# Edits to an antibody Fv against an archaeal ferredoxin domain protein

The target is a (2Fe-2S) ferredoxin domain-containing protein from Candidatus Woesearchaeota archaeon.

Target sequence: MQQISTKPLKHILVCTNERPHGKECCSNVQGYEIFRELKDWVKANGLASSVWVTRTGCLGFCNNVGATVVIYPGQLWLREVKKDEIEKIKSLVLESVKQTL

Starting Fv, numbered sequentially along each chain: VH: EVQLQQSGAELVKPGASVKLSCTSSGFTSTDYIIQWVKQRPEEGLEWIGRIDSYNGIIKYDPKFQGKATITVDTSSNTAYLQLNSLTSEDTALYYCTRTDYYSLLRMKYWGQGTLVTVSA VL: DIQMTQSPASLSASVGETVTITCRASGNIRDFLSWFQQKQGKSPQLLVYSASNLEDGVPSRFSGSGSGTQYSLKINSLQPEDFGTYYCQHMYDGTSTFGGGTKLEIK

Structure prediction before any mutation:
Amino acid sequence: MQQISTKPLKHILVCTNERPHGKECCSNVQGYEIFRELKDWVKANGLASSVWVTRTGCLGFCNNVGATVVIYPGQLWLREVKKDEIEKIKSLVLESVKQTL
Amino acid sequence: EVQLQQSGAELVKPGASVKLSCTSSGFTSTDYIIQWVKQRPEEGLEWIGRIDSYNGIIKYDPKFQGKATITVDTSSNTAYLQLNSLTSEDTALYYCTRTDYYSLLRMKYWGQGTLVTVSA
Amino acid sequence: DIQMTQSPASLSASVGETVTITCRASGNIRDFLSWFQQKQGKSPQLLVYSASNLEDGVPSRFSGSGSGTQYSLKINSLQPEDFGTYYCQHMYDGTSTFGGGTKLEIK
């Protein structure tokens, strides 16, 4: 195996886990929509090489209130993330990019 | 309609100082970066430095440390470039350019340039 | 500390040809690289940002590519309005540097 030398400045993991029969999962609380909006925003702003947005299975905190999002580096674990809170996540990303400039 | 308007041409003597301005209008964002670029006659572009309007952090190319001072007045959305101890090597066209909150790598907006001529 | 080497310094080409301009950085710049066109007597105009993102209103015959330390601007089917000088610029790790420029002329 070989180590990848190029790493993102931020890696955003968004739970989009799906479960049958209405069980608590991040797909029931707009996890995919949050993932999609963040991914599209990153691409539209030319950040894709430095900010990676990845959809995941269960991150261990699925609930009926909001999605689970993890941001690396720094291991920022966010639960119950709602669609109207995406702007806070964008601001964290932009702060990171500013520090690199 | 967005615009970067730079101050007028300057004719100055060696050893003097000059202060150039760059005023933003029509923009909605208050978090932006202003960068200054030098272009000597028939030569390429040289990055001088930049200022972040929100946190006030300034960065310079080492070649311009001590030569240039960049400031911003956020109440008027005007950035300034001061050049000290002018010599003939400072004769150039000076541009400002702005990037906004949404894309800090997207240097879309440029001023018209200010010609500084240093002549004895 | 990151140096930019832009090549070629000048280039003659005919309308309809395809040309490629390159910039090489002395270290990894993470696609924090832009391409500009400057026509004589005018301000620089952004063509490509973040290595490969085409700026709005720029014709699709322009494209940027590359990663890490090596980046290219490609112009397909050269048009009369494409003549001028081209610059790359990086904005990585605290400072910024422009490439030396490429003067593109009609031949």

Every structure and effect on binding described here comes from computation, not from experiment.

## 1. Light Y49N and light Y92F

The candidate combines light Y49N with light Y92F and scores below its parent, the starting design. In the parent, framework residue light Y49 hydrogen-bonds to the backbone of target A44, and light Y92 in CDR-L3 packs against target T100. Asparagine shortens the first side chain, and phenylalanine removes the hydroxyl from the second. The candidate has no reliable pose, and the two effects cannot be separated.

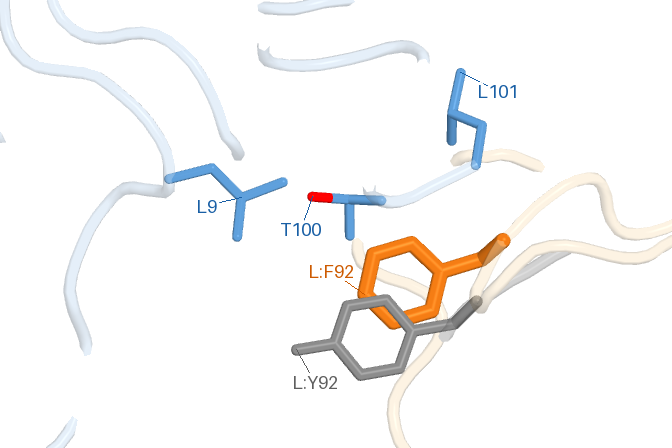
Light Y92F is shown near target L9, T100 and L101, with the old side chain gray, the new one orange and target residues blue. In every panel, a dashed line is a polar contact in that particular model; the discussion ignores those that don't recur across predictions.

## 2. Light S50L

Light S50L is predicted to be deleterious. The CDR-L2 serine rests against target loop residue G46 and hydrogen-bonds to its backbone. Leucine is bulkier and has no hydroxyl, so it plausibly suits this exposed stretch of main chain less well, although its placement is uncertain.

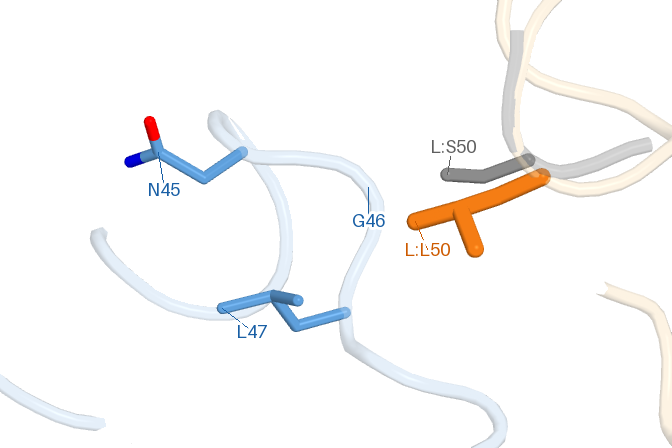
Light S50L is overlaid on the parent's pose beside target N45, G46 and L47.

## 3. Heavy S103T and light Y49F

With heavy S103T and light Y49F, predicted affinity is higher, and the candidate becomes the parent. Light F49 packs against target N45, replacing the tyrosine's hydrogen bond to the A44 backbone. In CDR-H3, heavy S103 only grazes target N45, and the threonine makes no persistent contact. Light Y92 also loses its packing on target T100. The ring at light 49 appears useful without its hydroxyl, but either edit could account for the gain.

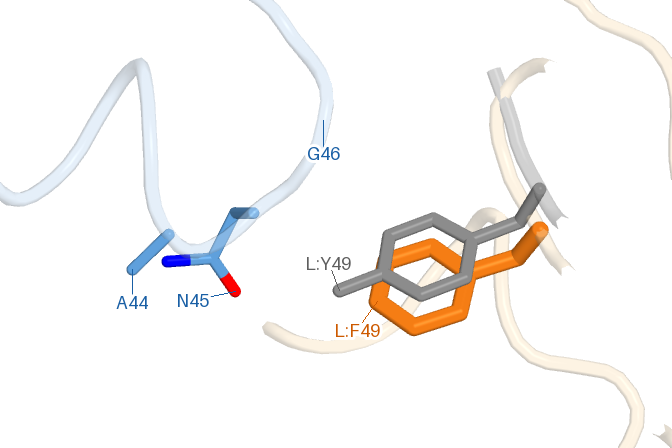
Light Y49F is shown with target A44, N45 and G46.

## 4. Light R30F

Light R30F scores far below the parent. The CDR-L1 arginine hydrogen-bonds to the backbone of target K7 and packs on L9, while its own backbone bonds to target S49. Phenylalanine could offer packing, but its ring cannot donate a hydrogen bond. No dependable pose emerges, which suggests that these target loops favor a long, flexible donor.

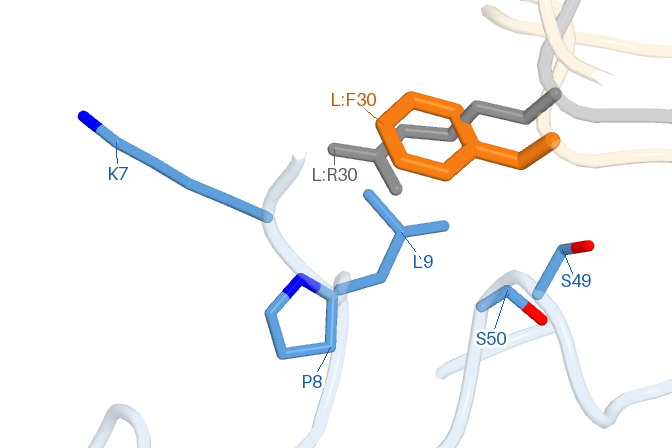
Light R30F is shown among target K7, P8, L9, S49 and S50.

## 5. Light F49Y and light Y92W

Together, light F49Y and light Y92W are predicted to be strongly deleterious. The first restores the hydroxyl to a ring that packs on target N45, and the second enlarges a residue that only brushes target T100. The resulting complex is too uncertain to assign contacts. Because the starting design accommodates light Y49, a simple clash of its hydroxyl is an unlikely explanation.

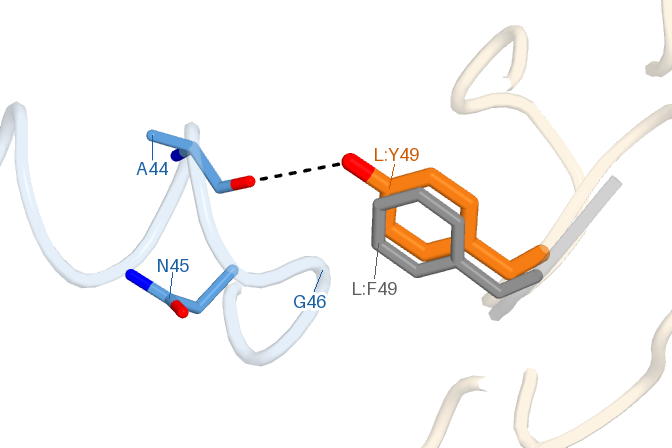
Light F49Y is shown beside target A44, N45 and G46.

## 6. Heavy K59T and heavy L104N

Predicted affinity is lower with heavy K59T and heavy L104N. Heavy K59 in CDR-H2 has no lasting contact with the target, whereas heavy L104 in CDR-H3 packs against target K98 and L101. A polar amide is a poor match for a lysine's aliphatic stem and a leucine, making L104N the likelier cause. This remains an inference, since the edits are paired and the pose is unresolved.

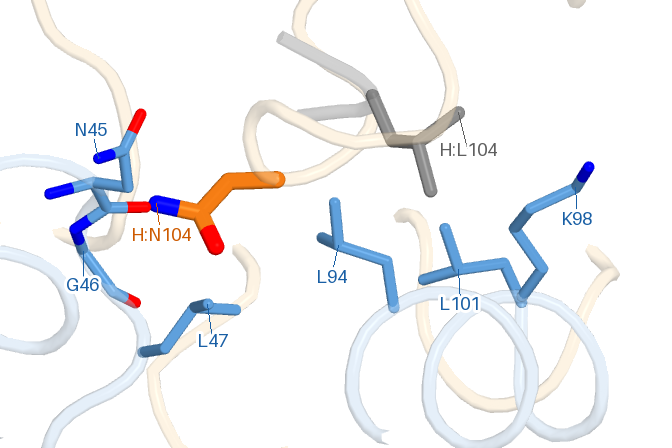
Heavy L104N is overlaid on the parent's pose with target N45, G46, L47, L94, K98 and L101.

## 7. Light F32P and light G94L

The pairing of light F32P and light G94L scores far below the parent. Light F32 in CDR-L1 covers target L9 and V97, and light G94 in CDR-L3 forms a main-chain hydrogen bond with target L101, the last residue of the sequence. Proline removes the aromatic surface and constrains its loop, while leucine restricts the backbone freedom of glycine. Either could explain why the candidate cannot be placed reliably.

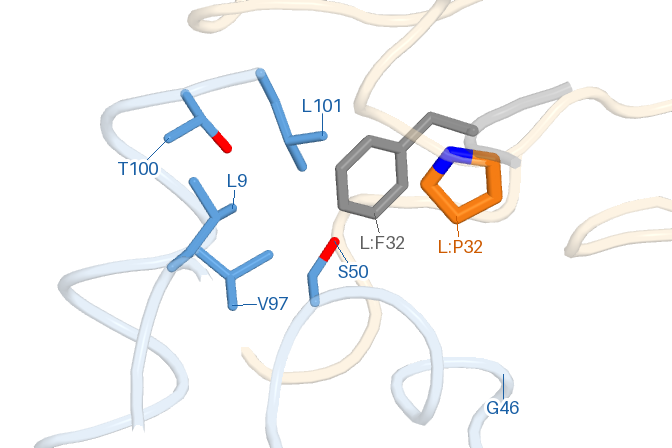
Light F32P is overlaid on the parent's pose with target L9, G46, S50, V97, T100 and L101.

## 8. Light S50Y and light G94R

Light S50Y with light G94R gives much lower predicted affinity. Both edits put large side chains where small residues meet the target backbone, light S50 at G46 and light G94 at L101. Crowding is plausible at either site, but there is no trustworthy pose in which to check it.

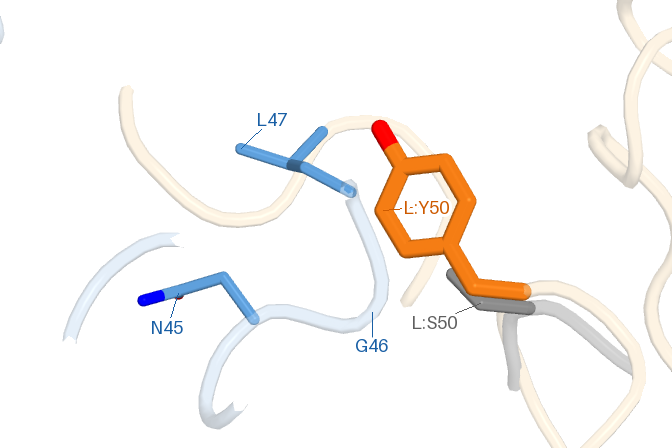
Light S50Y is shown next to target N45, G46 and L47.

## 9. Heavy Y101E

Heavy Y101E is predicted to be neutral, and the parent is retained. The CDR-H3 tyrosine packs on target L94 and hydrogen-bonds to the backbone of S91, both in a helix. Glutamate makes no consistent contact, and the Fv adopts a different pose. The similar outcome therefore describes another arrangement and does not show that the ring is dispensable in the original one.

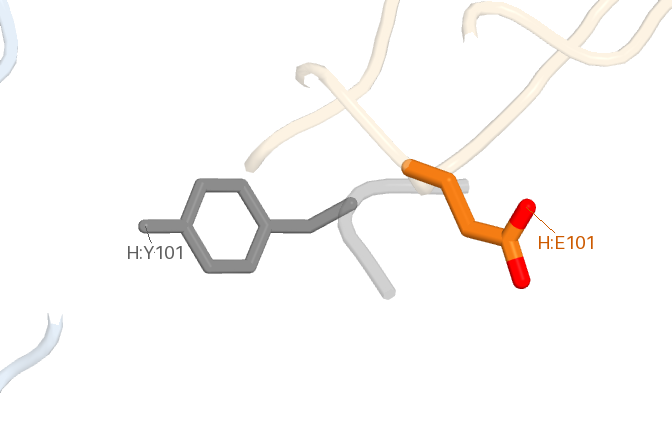
Heavy Y101E is shown with the parent laid onto the new pose, where no target residue is close enough to be drawn.

## 10. Heavy Y101W and heavy L104N

Heavy Y101W and heavy L104N are jointly predicted to be deleterious. Tryptophan enlarges the ring that lies on target L94, and asparagine again replaces the leucine against target K98 and L101. The new contacts cannot be determined. L104N has now appeared in two lower-scoring candidates, which casts suspicion on it without clearing the tryptophan.

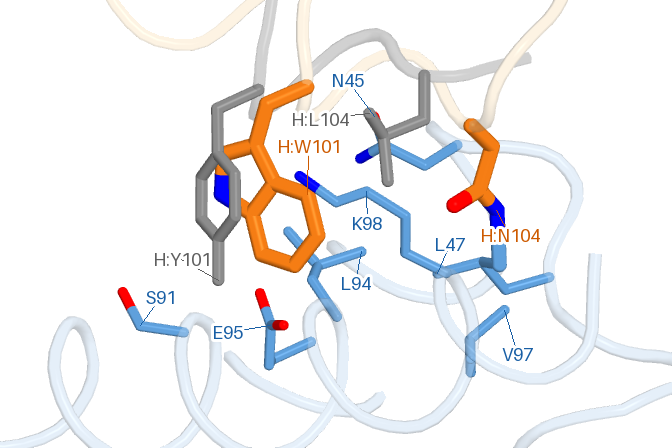
Heavy Y101W and L104N are shown with target N45, L47, S91, L94, E95, V97 and K98.

## 11. Heavy L104I and light G94L

A candidate carrying heavy L104I and light G94L scores far below the parent. Isoleucine keeps the nonpolar character that suits target K98 and L101 but branches closer to the backbone. Light G94L again alters the glycine bonded to target L101, as in candidate 7. The pose is unreliable, so the cost could lie with either edit or both.

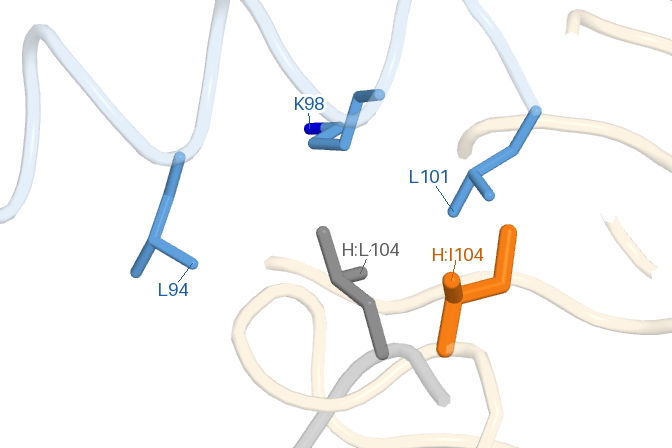
Heavy L104I is overlaid on the parent's pose near target L94, K98 and L101.

## 12. Heavy Y54K

Predicted affinity is higher with heavy Y54K, which is carried forward into the new parent. The CDR-H2 tyrosine has no stable contact with the target, whereas the lysine forms a salt bridge with target E95. The gain probably comes from placing a flexible, positively charged side chain within reach of this acidic helix residue.

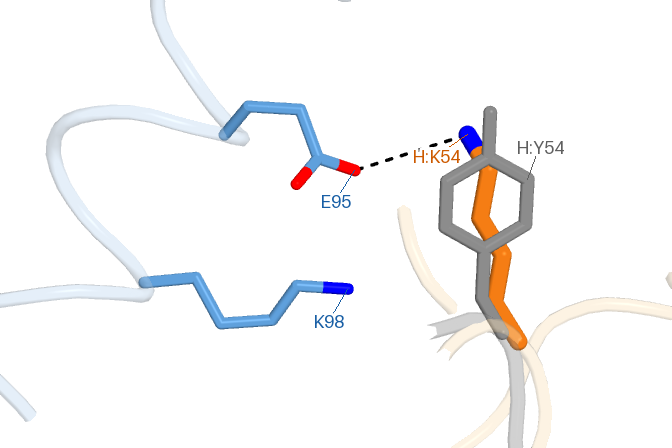
Heavy Y54K is shown with target E95 and K98.

## 13. Light F32S and light S50G

The combination of light F32S and light S50G is predicted to be strongly deleterious. In this parent, light F32 packs against target L9, S50, V97 and L101, a largely nonpolar patch that serine is too small and polar to cover. Glycine at light 50 removes the side chain that meets target G46. No credible pose remains, consistent with lost contact at one or both sites.

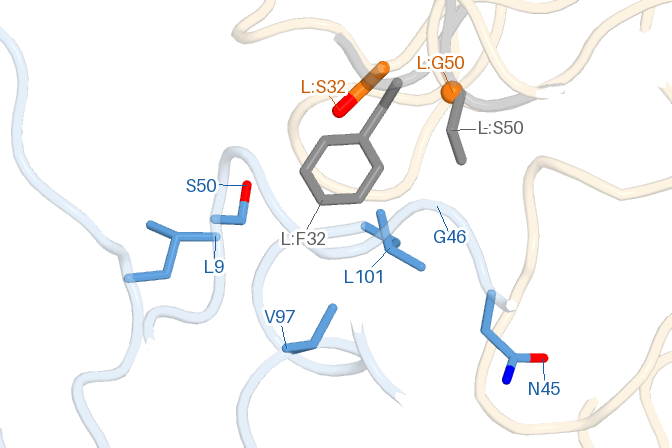
Light F32S and S50G are overlaid on the parent's pose with target L9, N45, G46, S50, V97 and L101.

## 14. Light F32Y and light G94I

Light F32Y with light G94I scores below the parent. Light Y32 hydrogen-bonds to target S50 and still packs on L101, but no longer on L9, S50 or V97. Light I94 preserves the main-chain bond to target L101, so that bond does not require glycine. Elsewhere, heavy Y102 gains a hydrogen bond to target E87 and packing on K90, and light Y92 regains target T100. The reduced nonpolar packing at light 32 may outweigh these additions, though the isoleucine could also contribute.

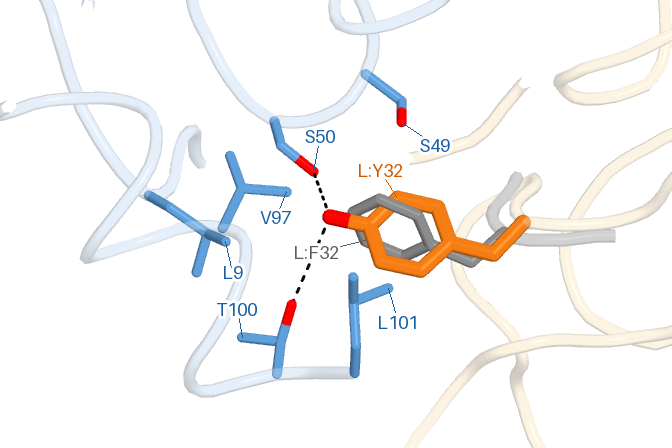
Light F32Y is shown among target L9, S49, S50, V97, T100 and L101.

## 15. Heavy T99Q and heavy Y101F

With heavy T99Q and heavy Y101F, predicted affinity is much higher, and both edits enter the parent. Heavy 99 in CDR-H3 has no sustained target contact before or after. Heavy Y101 hydrogen-bonds to target E95 and the S91 backbone and packs on L94, E95 and K98. Phenylalanine gives up the hydrogen bonds, keeps the packing and extends it to S91.

Heavy I33 also gains packing on target K98, and heavy L104 on V97. The plain ring may let the heavy chain sit better along the helix, but an indirect effect of the glutamine on loop shape is also possible.

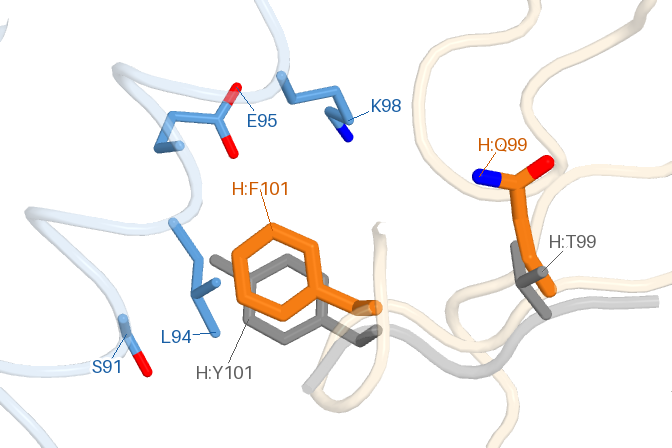
Heavy Y101F and T99Q are shown with target S91, L94, E95 and K98.

## 16. Heavy L104M

Heavy L104M is predicted to be neutral and is not kept. Methionine packs against target L94, V97, K98 and L101, just as leucine does, while heavy Y102 loses a hydrogen bond to target S91. The site appears to accept a flexible nonpolar side chain of similar size.

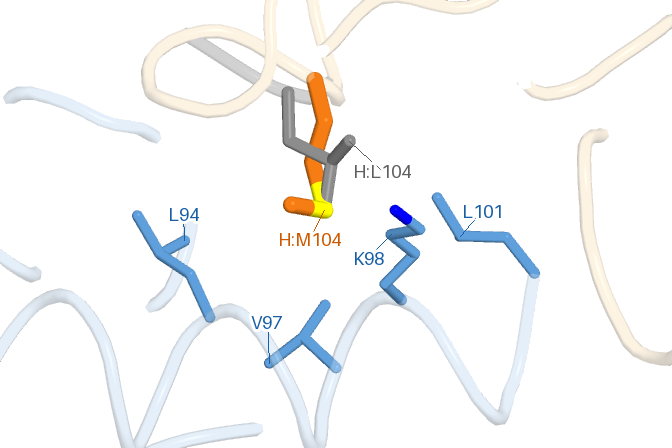
Heavy L104M is shown against target L94, V97, K98 and L101.

## 17. Light Y92W

Light Y92W leaves predicted affinity essentially unchanged, so the parent stands. The tyrosine makes only marginal contact with target T100, whereas tryptophan packs on both T100 and L9. The contacts do not explain why this added surface brings no gain. The large drop in candidate 5 may thus reflect light F49Y, the combination, or the different parent.

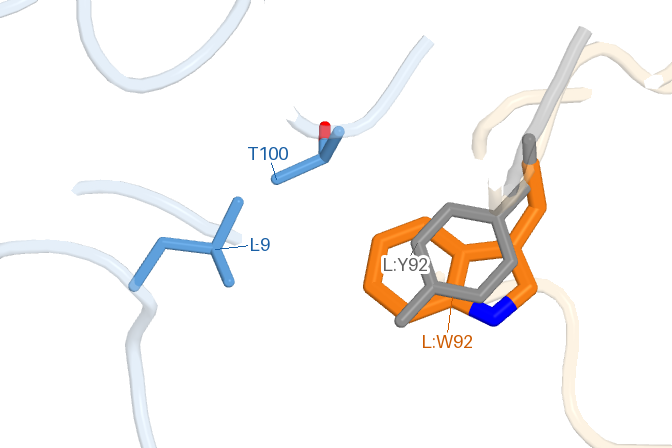
Light Y92W is shown beside target L9 and T100.

## What the predictions favor for this target

The best design is candidate 15, which carries heavy Y54K, T99Q, Y101F and S103T and light Y49F. It scores far above the starting design, and its predicted interface is of moderate confidence.

Final sequence: VH: EVQLQQSGAELVKPGASVKLSCTSSGFTSTDYIIQWVKQRPEEGLEWIGRIDSKNGIIKYDPKFQGKATITVDTSSNTAYLQLNSLTSEDTALYYCTRQDFYTLLRMKYWGQGTLVTVSA VL: DIQMTQSPASLSASVGETVTITCRASGNIRDFLSWFQQKQGKSPQLLVFSASNLEDGVPSRFSGSGSGTQYSLKINSLQPEDFGTYYCQHMYDGTSTFGGGTKLEIK

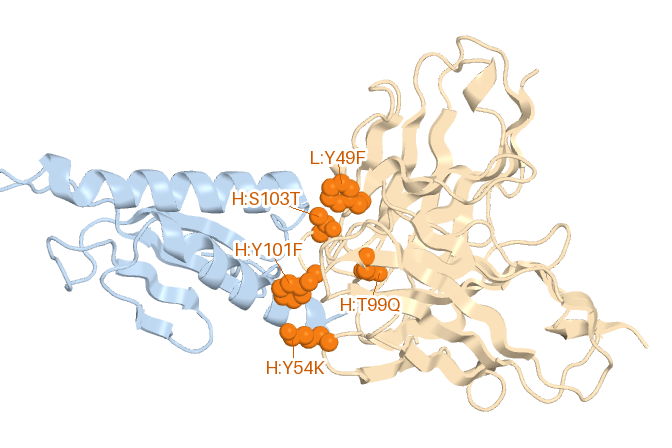
The whole final complex is shown with the target pale blue, the binder pale orange and side chains that differ from the start as orange spheres.

Along the target helix from S91 to K98, and at L101, the predictions favor nonpolar packing: phenylalanine at heavy 101 and leucine or methionine at heavy 104, supported by heavy I33 and L105. Polar contacts surround this core, with heavy D52 pairing with target K98, heavy Y102 bonding to S91 and heavy R50 to the L101 backbone. Lysine is favored over tyrosine at heavy 54, although its salt bridge to target E95 is not among the final design's contacts.

On the light chain, the modelled interface favors phenylalanine at 32 against target L9, V97 and L101, and at 49 against N45 and G46. Exposed target backbone is met by hydrogen bonds, from light R30 to K7, light S50 to G46, light N53 to K43, and the main chain of light D93 and G94 to T100 and L101. Light 92 tolerates tyrosine or tryptophan in the final background.

The clearest edits to avoid are light R30F and S50L, each predicted to be deleterious alone. The predictions also argue against replacing light F32 or G94, or placing asparagine or isoleucine at heavy 104, though that evidence comes only from paired edits.